The binder covers a patch of a DUF4440 domain-containing protein from Alteromonadaceae, where several strands, their neighbouring loops and a helix form a surface of mixed hydrophobic, polar and charged side chains. The binder itself is a helical minibinder of 74 residues. All structures and outcomes here are computer predictions, and none has been tested experimentally.

Target sequence: MREISYSLTFFLFLVSFATSSASSPQCHTNEITEKIVQQRDLFNKAIKEADADAIAAILSESVILVTGSDSVLFTGKQAQLDIWQSDFDKGDERDIYLRTTQCVTISNLGFLAMEYGEWKGSRGDNLLFSGSYSAKWRFNNASQSWLLEAEIYMTDFVK

Starting binder sequence: GIASISQEELQRLFRRAPGGWAFEYEFARLSYLQLRAQRGEVSPEESRREFREIIRELARWAPELAREVLRAAE

In silico complex, binder last:
Amino acid sequence: MREISYSLTFFLFLVSFATSSASSPQCHTNEITEKIVQQRDLFNKAIKEADADAIAAILSESVILVTGSDSVLFTGKQAQLDIWQSDFDKGDERDIYLRTTQCVTISNLGFLAMEYGEWKGSRGDNLLFSGSYSAKWRFNNASQSWLLEAEIYMTDFVK
Amino acid sequence: GIASISQEELQRLFRRAPGGWAFEYEFARLSYLQLRAQRGEVSPEESRREFREIIRELARWAPELAREVLRAAE
């Protein structure tokens, strides 16, 4: 009767434990993260209140937006403000968008950040559609605030 | 019906319309209905009912766009 070494089989299992193919981006939880979340909260409030001037204060002049369902590219602050104003002109029956930050990563340069999160679009208490987004922020020295310079939305669910 | 409109034609109609890009929800509903109708996941009767409902809502704010979508579905 032959003897078979068991050590070779255990090596194969141990090697399998050693492989980790990817690491997630590290989410930062510091003062800059808090400032970006505050800006996102101001944006959410401005949407709820139909306050286009408050939105304008958060957007960079060259902000880029890719929409979630139609994937339309809008370039510039005024182009995005025109979208919001058209939505606000619908009145009380308009969709209310709520964005929730899930992760912020901050550049070693100190003046750039990425935000990842989820969004919901509702009319009253009725959830209509939802999805995910990513956004790029840049610190603006003149305003001493983080301004939004790019957003990409994706619709994940429609009711 | 809605199954006869391509996704590309829906995008073209909404992008062309003044303020049309403010109707992301209605676009998403039409796109999803079009897909379900092509796949046979919704009956022709249910498809027509849902299509008319979406068009009615769209027409409240964008009547010319609603007419263009209706014409494209013929």

Each step makes one or more replacements in the parent sequence, meaning the best design so far, and is judged against it.

## Step 1: Positions 28 and 29

Problem: What do A28Q and R29Y, in the binder's second helix, do to predicted binding?

Solution: It becomes weaker. Binder Ala28 rests against target Val158, whereas Gln28 reaches Ser69, Phe129 and Thr155, hydrogen bonding to the last. Tyr29 leans on Val158, which Arg29 only grazes. However, binder Glu24 loses its hydrogen bonds to target Thr67 and the Ser69 backbone. The larger side chains may nudge the helix out of place, and the parent sequence stays.

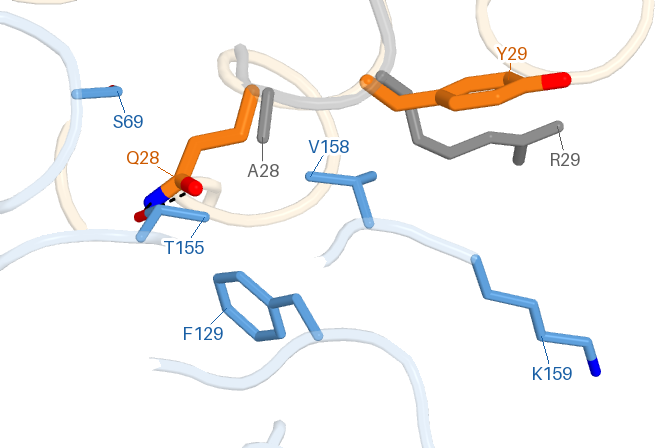
A28Q and R29Y near target Ser69, Phe129, Thr155 and Val158, with old side chains gray, new ones orange and target residues blue. In every panel, a dashed line is a polar contact in that particular model; the discussion ignores those that don't recur across predictions.

## Step 2: Positions 21, 25 and 27

Problem: How does the binder fare with W21F in a loop and Y25G and F27M in the second helix?

Solution: Predicted binding is far weaker. In the parent sequence, Trp21 touches target Phe74 and Ile83, Tyr25 covers Leu128, Phe129 and Val158, and Phe27 lies against Ser69 and Asp70. The variant cannot be placed reliably. Glycine removes a broad contact and tends to destabilize helices, making it a plausible cause, but its effect is not isolated.

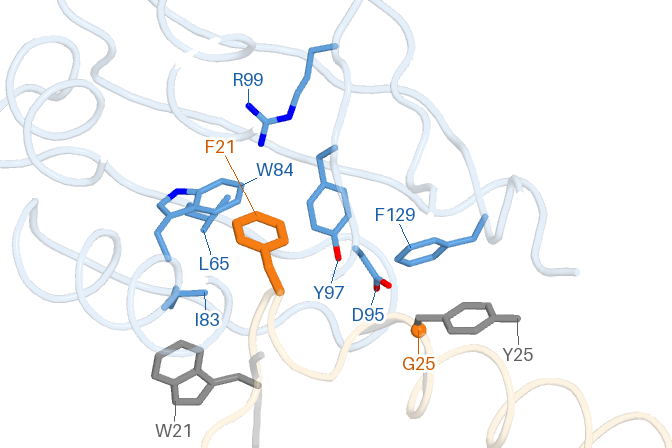
W21F and Y25G near target Ile83, Trp84, Tyr97 and Phe129, with the variant overlaid on the earlier pose.

## Step 3: Position 24

Problem: What follows from E24T alone, early in the second helix?

Solution: The result is much weaker predicted binding. Binder Glu24 hydrogen bonds to target Thr67 and Ser69, including the Ser69 backbone, and rests against Phe129. With threonine, no dependable binding arrangement emerges. This short, branched side chain probably cannot reproduce the reach and bonding of glutamate's carboxylate.

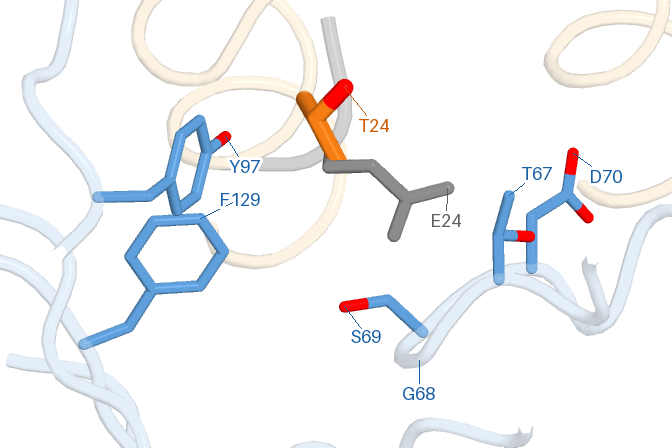
E24T near target Thr67, Ser69 and Phe129, with the variant overlaid on the earlier pose.

## Step 4: Positions 1, 32 and 34

Problem: Do G1S at the binder's tip and Y32H and Q34M in the second helix change anything?

Solution: Predicted binding is essentially unchanged. Binder positions 1 and 34 make no lasting contact with the target before or after, and His32 sits against target Val158 as Tyr32 does. One ring seems able to stand in for the other, and the parent sequence is retained.

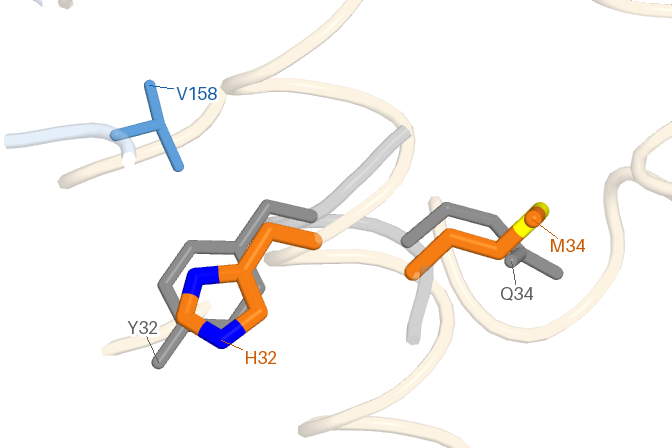
Y32H and Q34M, shown with target Val158.

## Step 5: Positions 11, 32 and 57

Problem: What is the effect of Q11R, Y32R and E57M, one in each helix?

Solution: Together they give stronger predicted binding. Like Gln11, binder Arg11 hydrogen bonds to the backbone of target Asp70, but it trades the side-chain hydrogen bond for packing. Arg32 keeps the Val158 contact and adds hydrogen bonds to the target backbone at Val158 and Lys159, the end of the chain. Met57 gives up Glu57's salt bridge with target Arg123, while binder Trp61 gains packing and a hydrogen bond with target Glu93. The credit cannot be divided, and all three replacements enter the parent sequence.

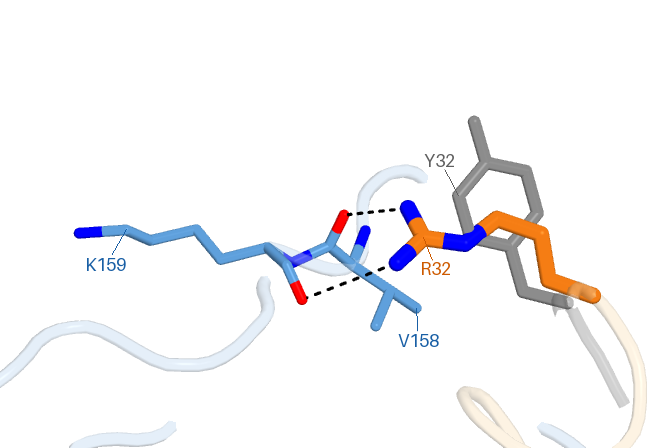
Y32R beside target Val158 and Lys159.

## Step 6: Positions 14 and 24

Problem: How do two tyrosines, F14Y in the first helix and E24Y in the second, affect the design?

Solution: Predicted binding turns far weaker. Binder Phe14 only brushes target Asp70, whereas Glu24 bonds to Thr67 and Ser69. The variant's placement is uncertain. A bulky ring replacing that carboxylate is the likelier cause, given step 3, although Tyr14 may contribute.

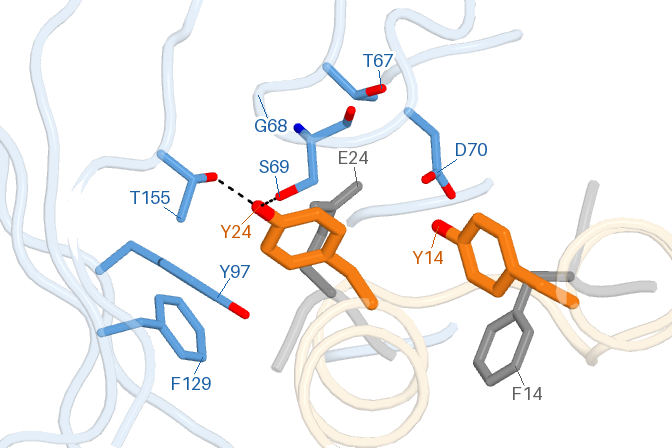
E24Y and F14Y near target Thr67, Ser69, Asp70 and Phe129.

## Step 7: Positions 25 and 32

Problem: What happens with Y25E and R32H, both in the second helix?

Solution: The pair makes predicted binding weaker. Binder Glu25 still touches target Leu128 and Phe129, but lacks tyrosine's contacts with Val158 and Lys159. It forms a salt bridge with target Arg123 as binder Glu26 loses its own, and it sits near the negative target Asp95. His32 keeps the Val158 packing without arginine's backbone hydrogen bonds. These losses and the repulsion apparently outweigh new salt bridges from binder Arg11 and Arg15 to target Asp70.

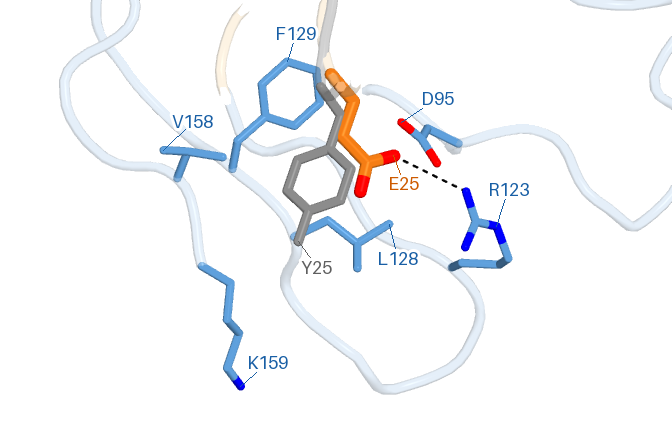
Y25E among target Asp95, Arg123, Leu128, Phe129 and Val158.

## Step 8: Position 21

Problem: How does W21R, in the loop before the second helix, compare with the parent sequence?

Solution: Predicted binding is stronger. In the current parent's model, Trp21 lies against target Leu65, Thr67, Ile83 and Trp84. Arg21 instead rests on Val72 and Phe74, where its long hydrocarbon stem can provide packing. Binder Arg11 gains a salt bridge with target Asp70, and binder Glu24 packs against target Thr67 and no longer sits close to Asp70's like charge. Arginine may let these neighbours settle better, and it is carried forward.

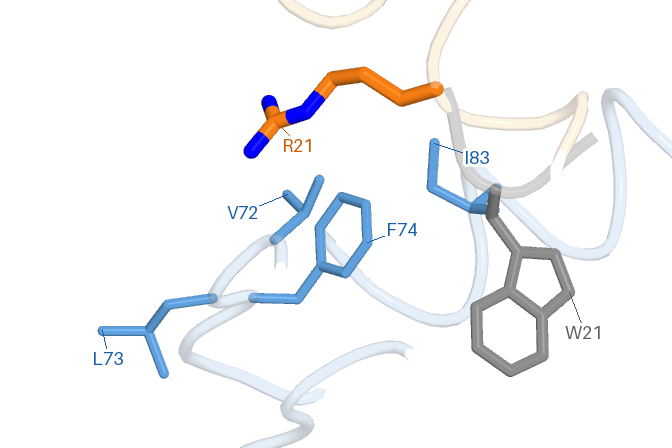
W21R near target Val72, Phe74 and Ile83, with the old binder overlaid on the new pose.

## Step 9: Position 21 again

Problem: What does R21F do at the same loop position?

Solution: Phenylalanine yields weaker predicted binding. It leaves target Val72 and Phe74 for Thr67, Ile83 and Trp84, much like the tryptophan in step 8. Binder Arg11 loses its salt bridge, and binder Glu24 again approaches the negative target Asp70. Both rings thus seem to favor a poorer arrangement around Asp70, and Arg21 stays.

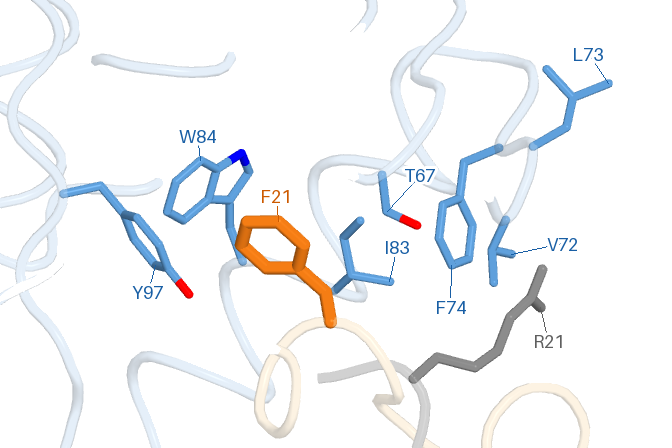
R21F among target Thr67, Val72, Phe74, Ile83 and Trp84.

## Step 10: Positions 25, 28 and 57

Problem: What comes of Y25M and A28P in the second helix, with M57L in the third?

Solution: Much weaker binding is predicted. Binder Tyr25 and Ala28 both meet target Val158 in the parent sequence, and Met57 touches target Glu93. The variant finds no convincing position. Proline may disrupt the helix, and methionine lacks tyrosine's flat ring, but the three effects cannot be separated.

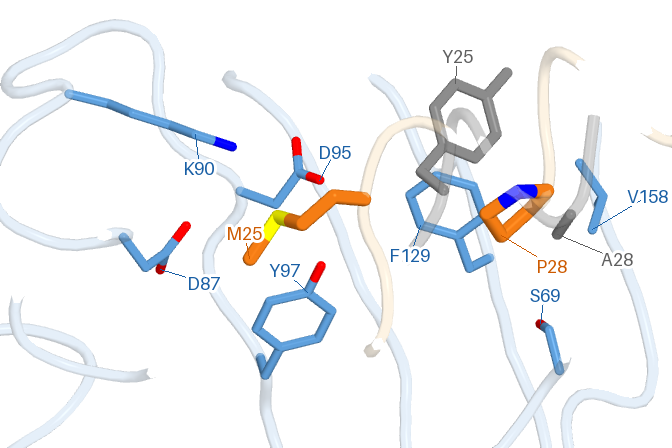
Y25M and A28P near target Ser69, Tyr97, Phe129 and Val158.

## Step 11: Position 24 again

Problem: What does the single replacement E24A do?

Solution: It leaves predicted binding far weaker. Binder Ala24 still touches target Phe129, but cannot make glutamate's hydrogen bonds to Thr67 and Ser69. The salt bridge from binder Arg11 to target Asp70 also disappears. Since alanine suits helices well, the loss points to the missing polar contacts more than to a damaged fold.

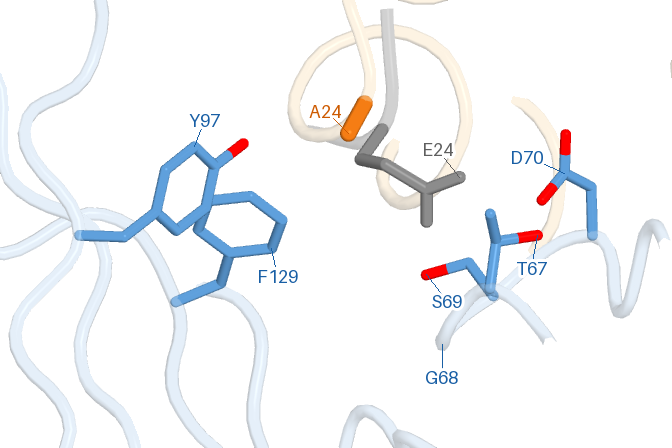
E24A near target Thr67, Ser69, Asp70 and Phe129.

## Step 12: Positions 22, 24 and 27

Problem: How do A22L in the loop and E24L and F27M in the second helix perform together?

Solution: Predicted binding ends up much weaker. In the parent sequence, Ala22's backbone hydrogen bonds to target Lys90, while Glu24 and Phe27 both engage target Ser69. No trustworthy complex is obtained for the variant. Leucine cannot supply Glu24's hydrogen bonds, which could be enough to explain this, though the other replacements may matter too.

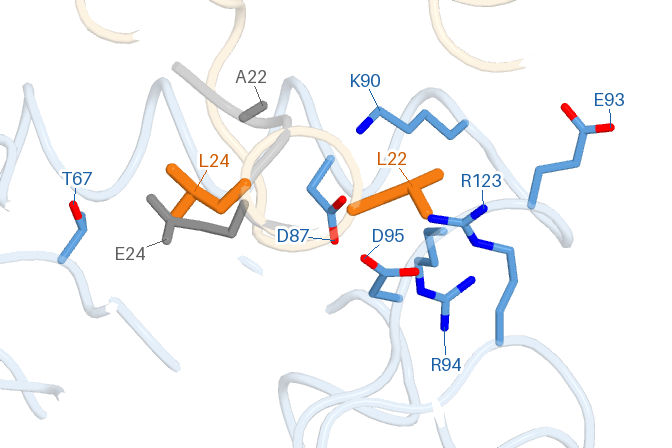
E24L and A22L near target Thr67, Asp87 and Lys90, with the variant overlaid on the earlier pose.

## Step 13: Positions 24 and 32

Problem: E24D and R32K each preserve a charge, so what happens to predicted binding?

Solution: It is weaker. Binder Asp24 keeps a hydrogen bond to target Ser69, but misses Thr67 and the Ser69 backbone and lies near the like charge of Asp70. Binder Lys32 bonds to the backbone of target Val158 but no longer to that of Lys159. Length and shape appear to matter as well as charge, at one or both positions.

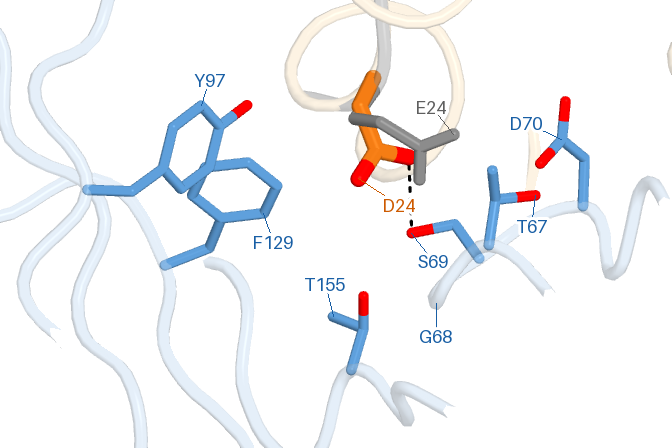
E24D near target Thr67, Ser69, Asp70 and Phe129.

## Step 14: Position 28

Problem: What is the result of A28F in the second helix?

Solution: Predicted binding is far weaker. Binder Phe28 keeps alanine's contact with target Val158 and adds Ser69 and Thr155, while binder Arg15 stops packing against target Asp70. The contacts alone do not explain so large a drop. A big ring may keep the helix from seating closely, which would also fit the glutamine in step 1.

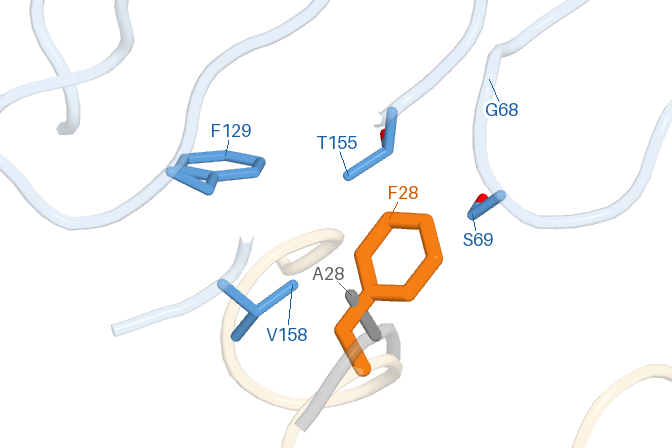
A28F among target Ser69, Phe129, Thr155 and Val158.

## Step 15: Positions 29 and 57

Problem: How does the design respond to R29H in the second helix and M57F in the third?

Solution: Stronger binding is predicted. Binder Arg29 only skims target Val158, whereas His29 hydrogen bonds to the Lys159 backbone. Phe57 keeps methionine's contact with target Glu93 and adds Arg123, whose flat charged group suits an aromatic partner. Binder Arg32 loses its hydrogen bond to the Val158 backbone. Either replacement could account for the gain, and both join the parent sequence.

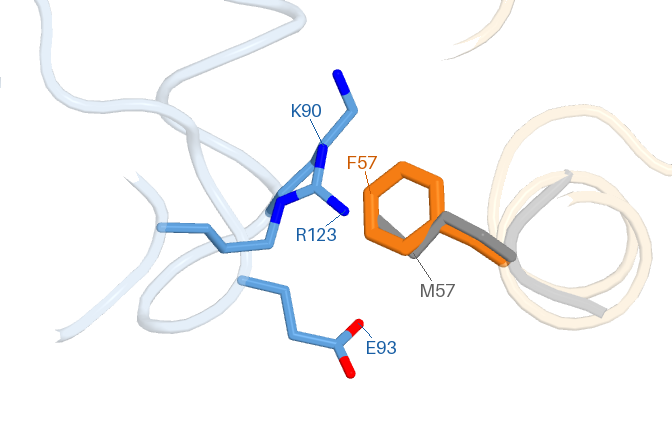
M57F near target Lys90, Glu93 and Arg123.

## Step 16: Positions 24 and 25

Problem: What happens when E24D is combined with Y25G?

Solution: The combination makes predicted binding much weaker. The binder shifts, and its Asp24 now hydrogen bonds to target Thr67, Ser69 and the Asp70 backbone. Gly25 scarcely reaches target Phe129, leaving behind tyrosine's packing on Leu128 and Val158, and binder Ala28 also leaves Val158. Polar bonds in a shifted position apparently cannot make up for the lost hydrophobic contact.

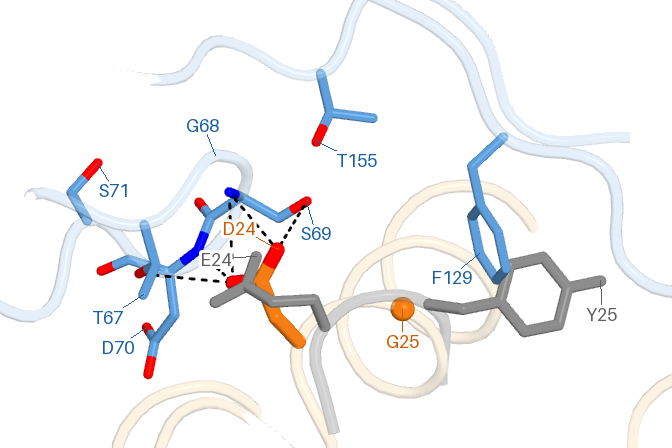
E24D and Y25G near target Thr67, Ser69, Asp70 and Phe129.

## Step 17: Position 27

Problem: How does F27D, in the second helix, affect the design?

Solution: Predicted binding becomes far weaker. Binder Phe27 lies against target Ser69 and Asp70, and with aspartate the binder has no reliable placement. The replacement removes a broad packing surface and would probably bring a negative charge close to Asp70.

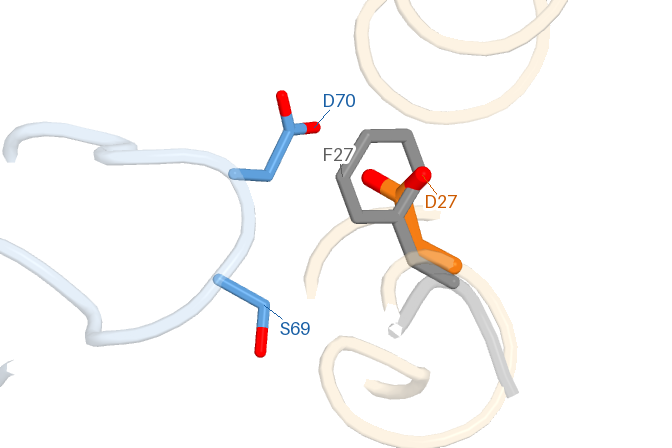
F27D beside target Ser69 and Asp70, with the variant overlaid on the earlier pose.

## Step 18: Position 26

Problem: What does E26M do in the same helix?

Solution: Methionine gives much weaker predicted binding. Binder Glu26 forms a salt bridge with target Arg123, which an uncharged side chain cannot do. The variant's position is too uncertain to show new contacts, but the result suggests that this charge pair helps hold the helix in place.

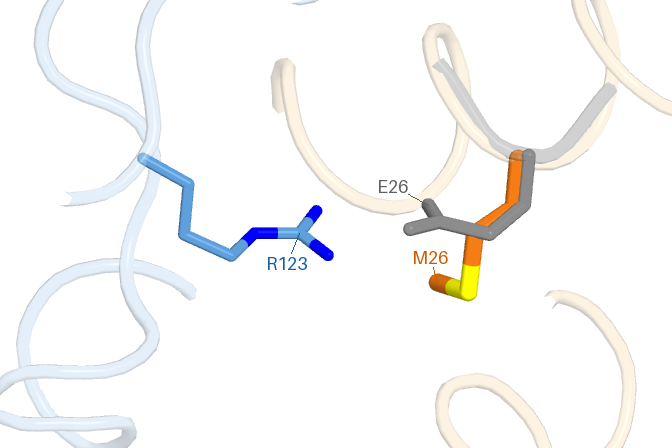
E26M beside target Arg123, with the variant overlaid on the earlier pose.

## Step 19: Position 27 again

Problem: What is the outcome of F27H, which exchanges one ring for another?

Solution: Predicted binding is far weaker. The packing of binder Phe27 against target Ser69 and Asp70 gives way to a complex that cannot be modelled with confidence. Histidine is not negative, so repulsion cannot explain both this result and step 17. The position more likely needs a large, nonpolar ring.

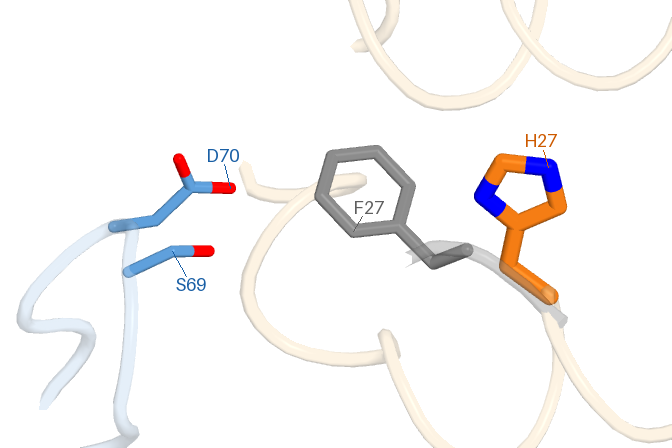
F27H beside target Ser69 and Asp70.

## What this target wants

The best design comes from step 15 and differs from the start by Q11R, W21R, R29H, Y32R and E57F. Its predicted binding is far stronger than the starting design's, and its interface is modelled with confidence.

Final binder sequence: GIASISQEELRRLFRRAPGGRAFEYEFAHLSRLQLRAQRGEVSPEESRREFREIIRFLARWAPELAREVLRAAE

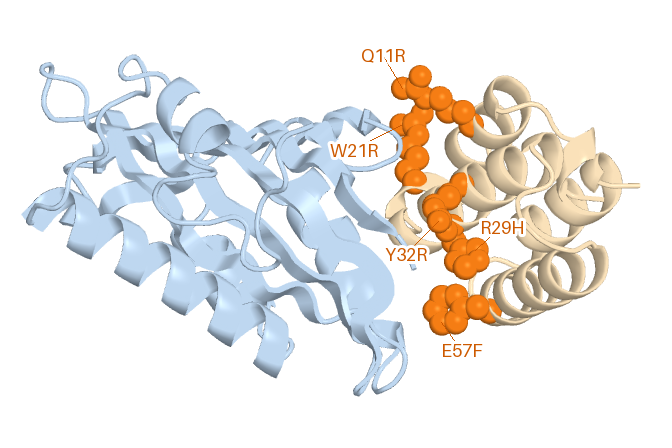
The whole final complex, with the target pale blue, the binder pale orange and side chains that differ from the start as orange spheres.

The predictions favor a closely fitted second helix as the core of the interface. There, binder Glu24 supplies a long carboxylate for target Thr67 and Ser69, and Glu26 pairs with target Arg123. Binder Phe27 provides a nonpolar ring against target Ser69 and Asp70, while a small Ala28 sits against Val158. Binder Tyr25 covers target Leu128, Phe129 and Val158, although it is only ever replaced alongside other residues.

Around this core, the predictions favor binder Arg21 over an aromatic residue, lying on target Val72 and Phe74. The best model also has binder Arg11 and Arg15 paired with target Asp70, His29 and Arg32 at the target's chain end, and Phe57, Arg60 and Trp61 around target Glu93. These are not tested singly, so their individual value is less certain.

The predictions argue against shortening Glu24 or removing its carboxylate, neutralizing Glu26, stripping the ring from position 25, making position 27 polar or enlarging position 28. Extra contacts seem to help only when the core keeps its fit.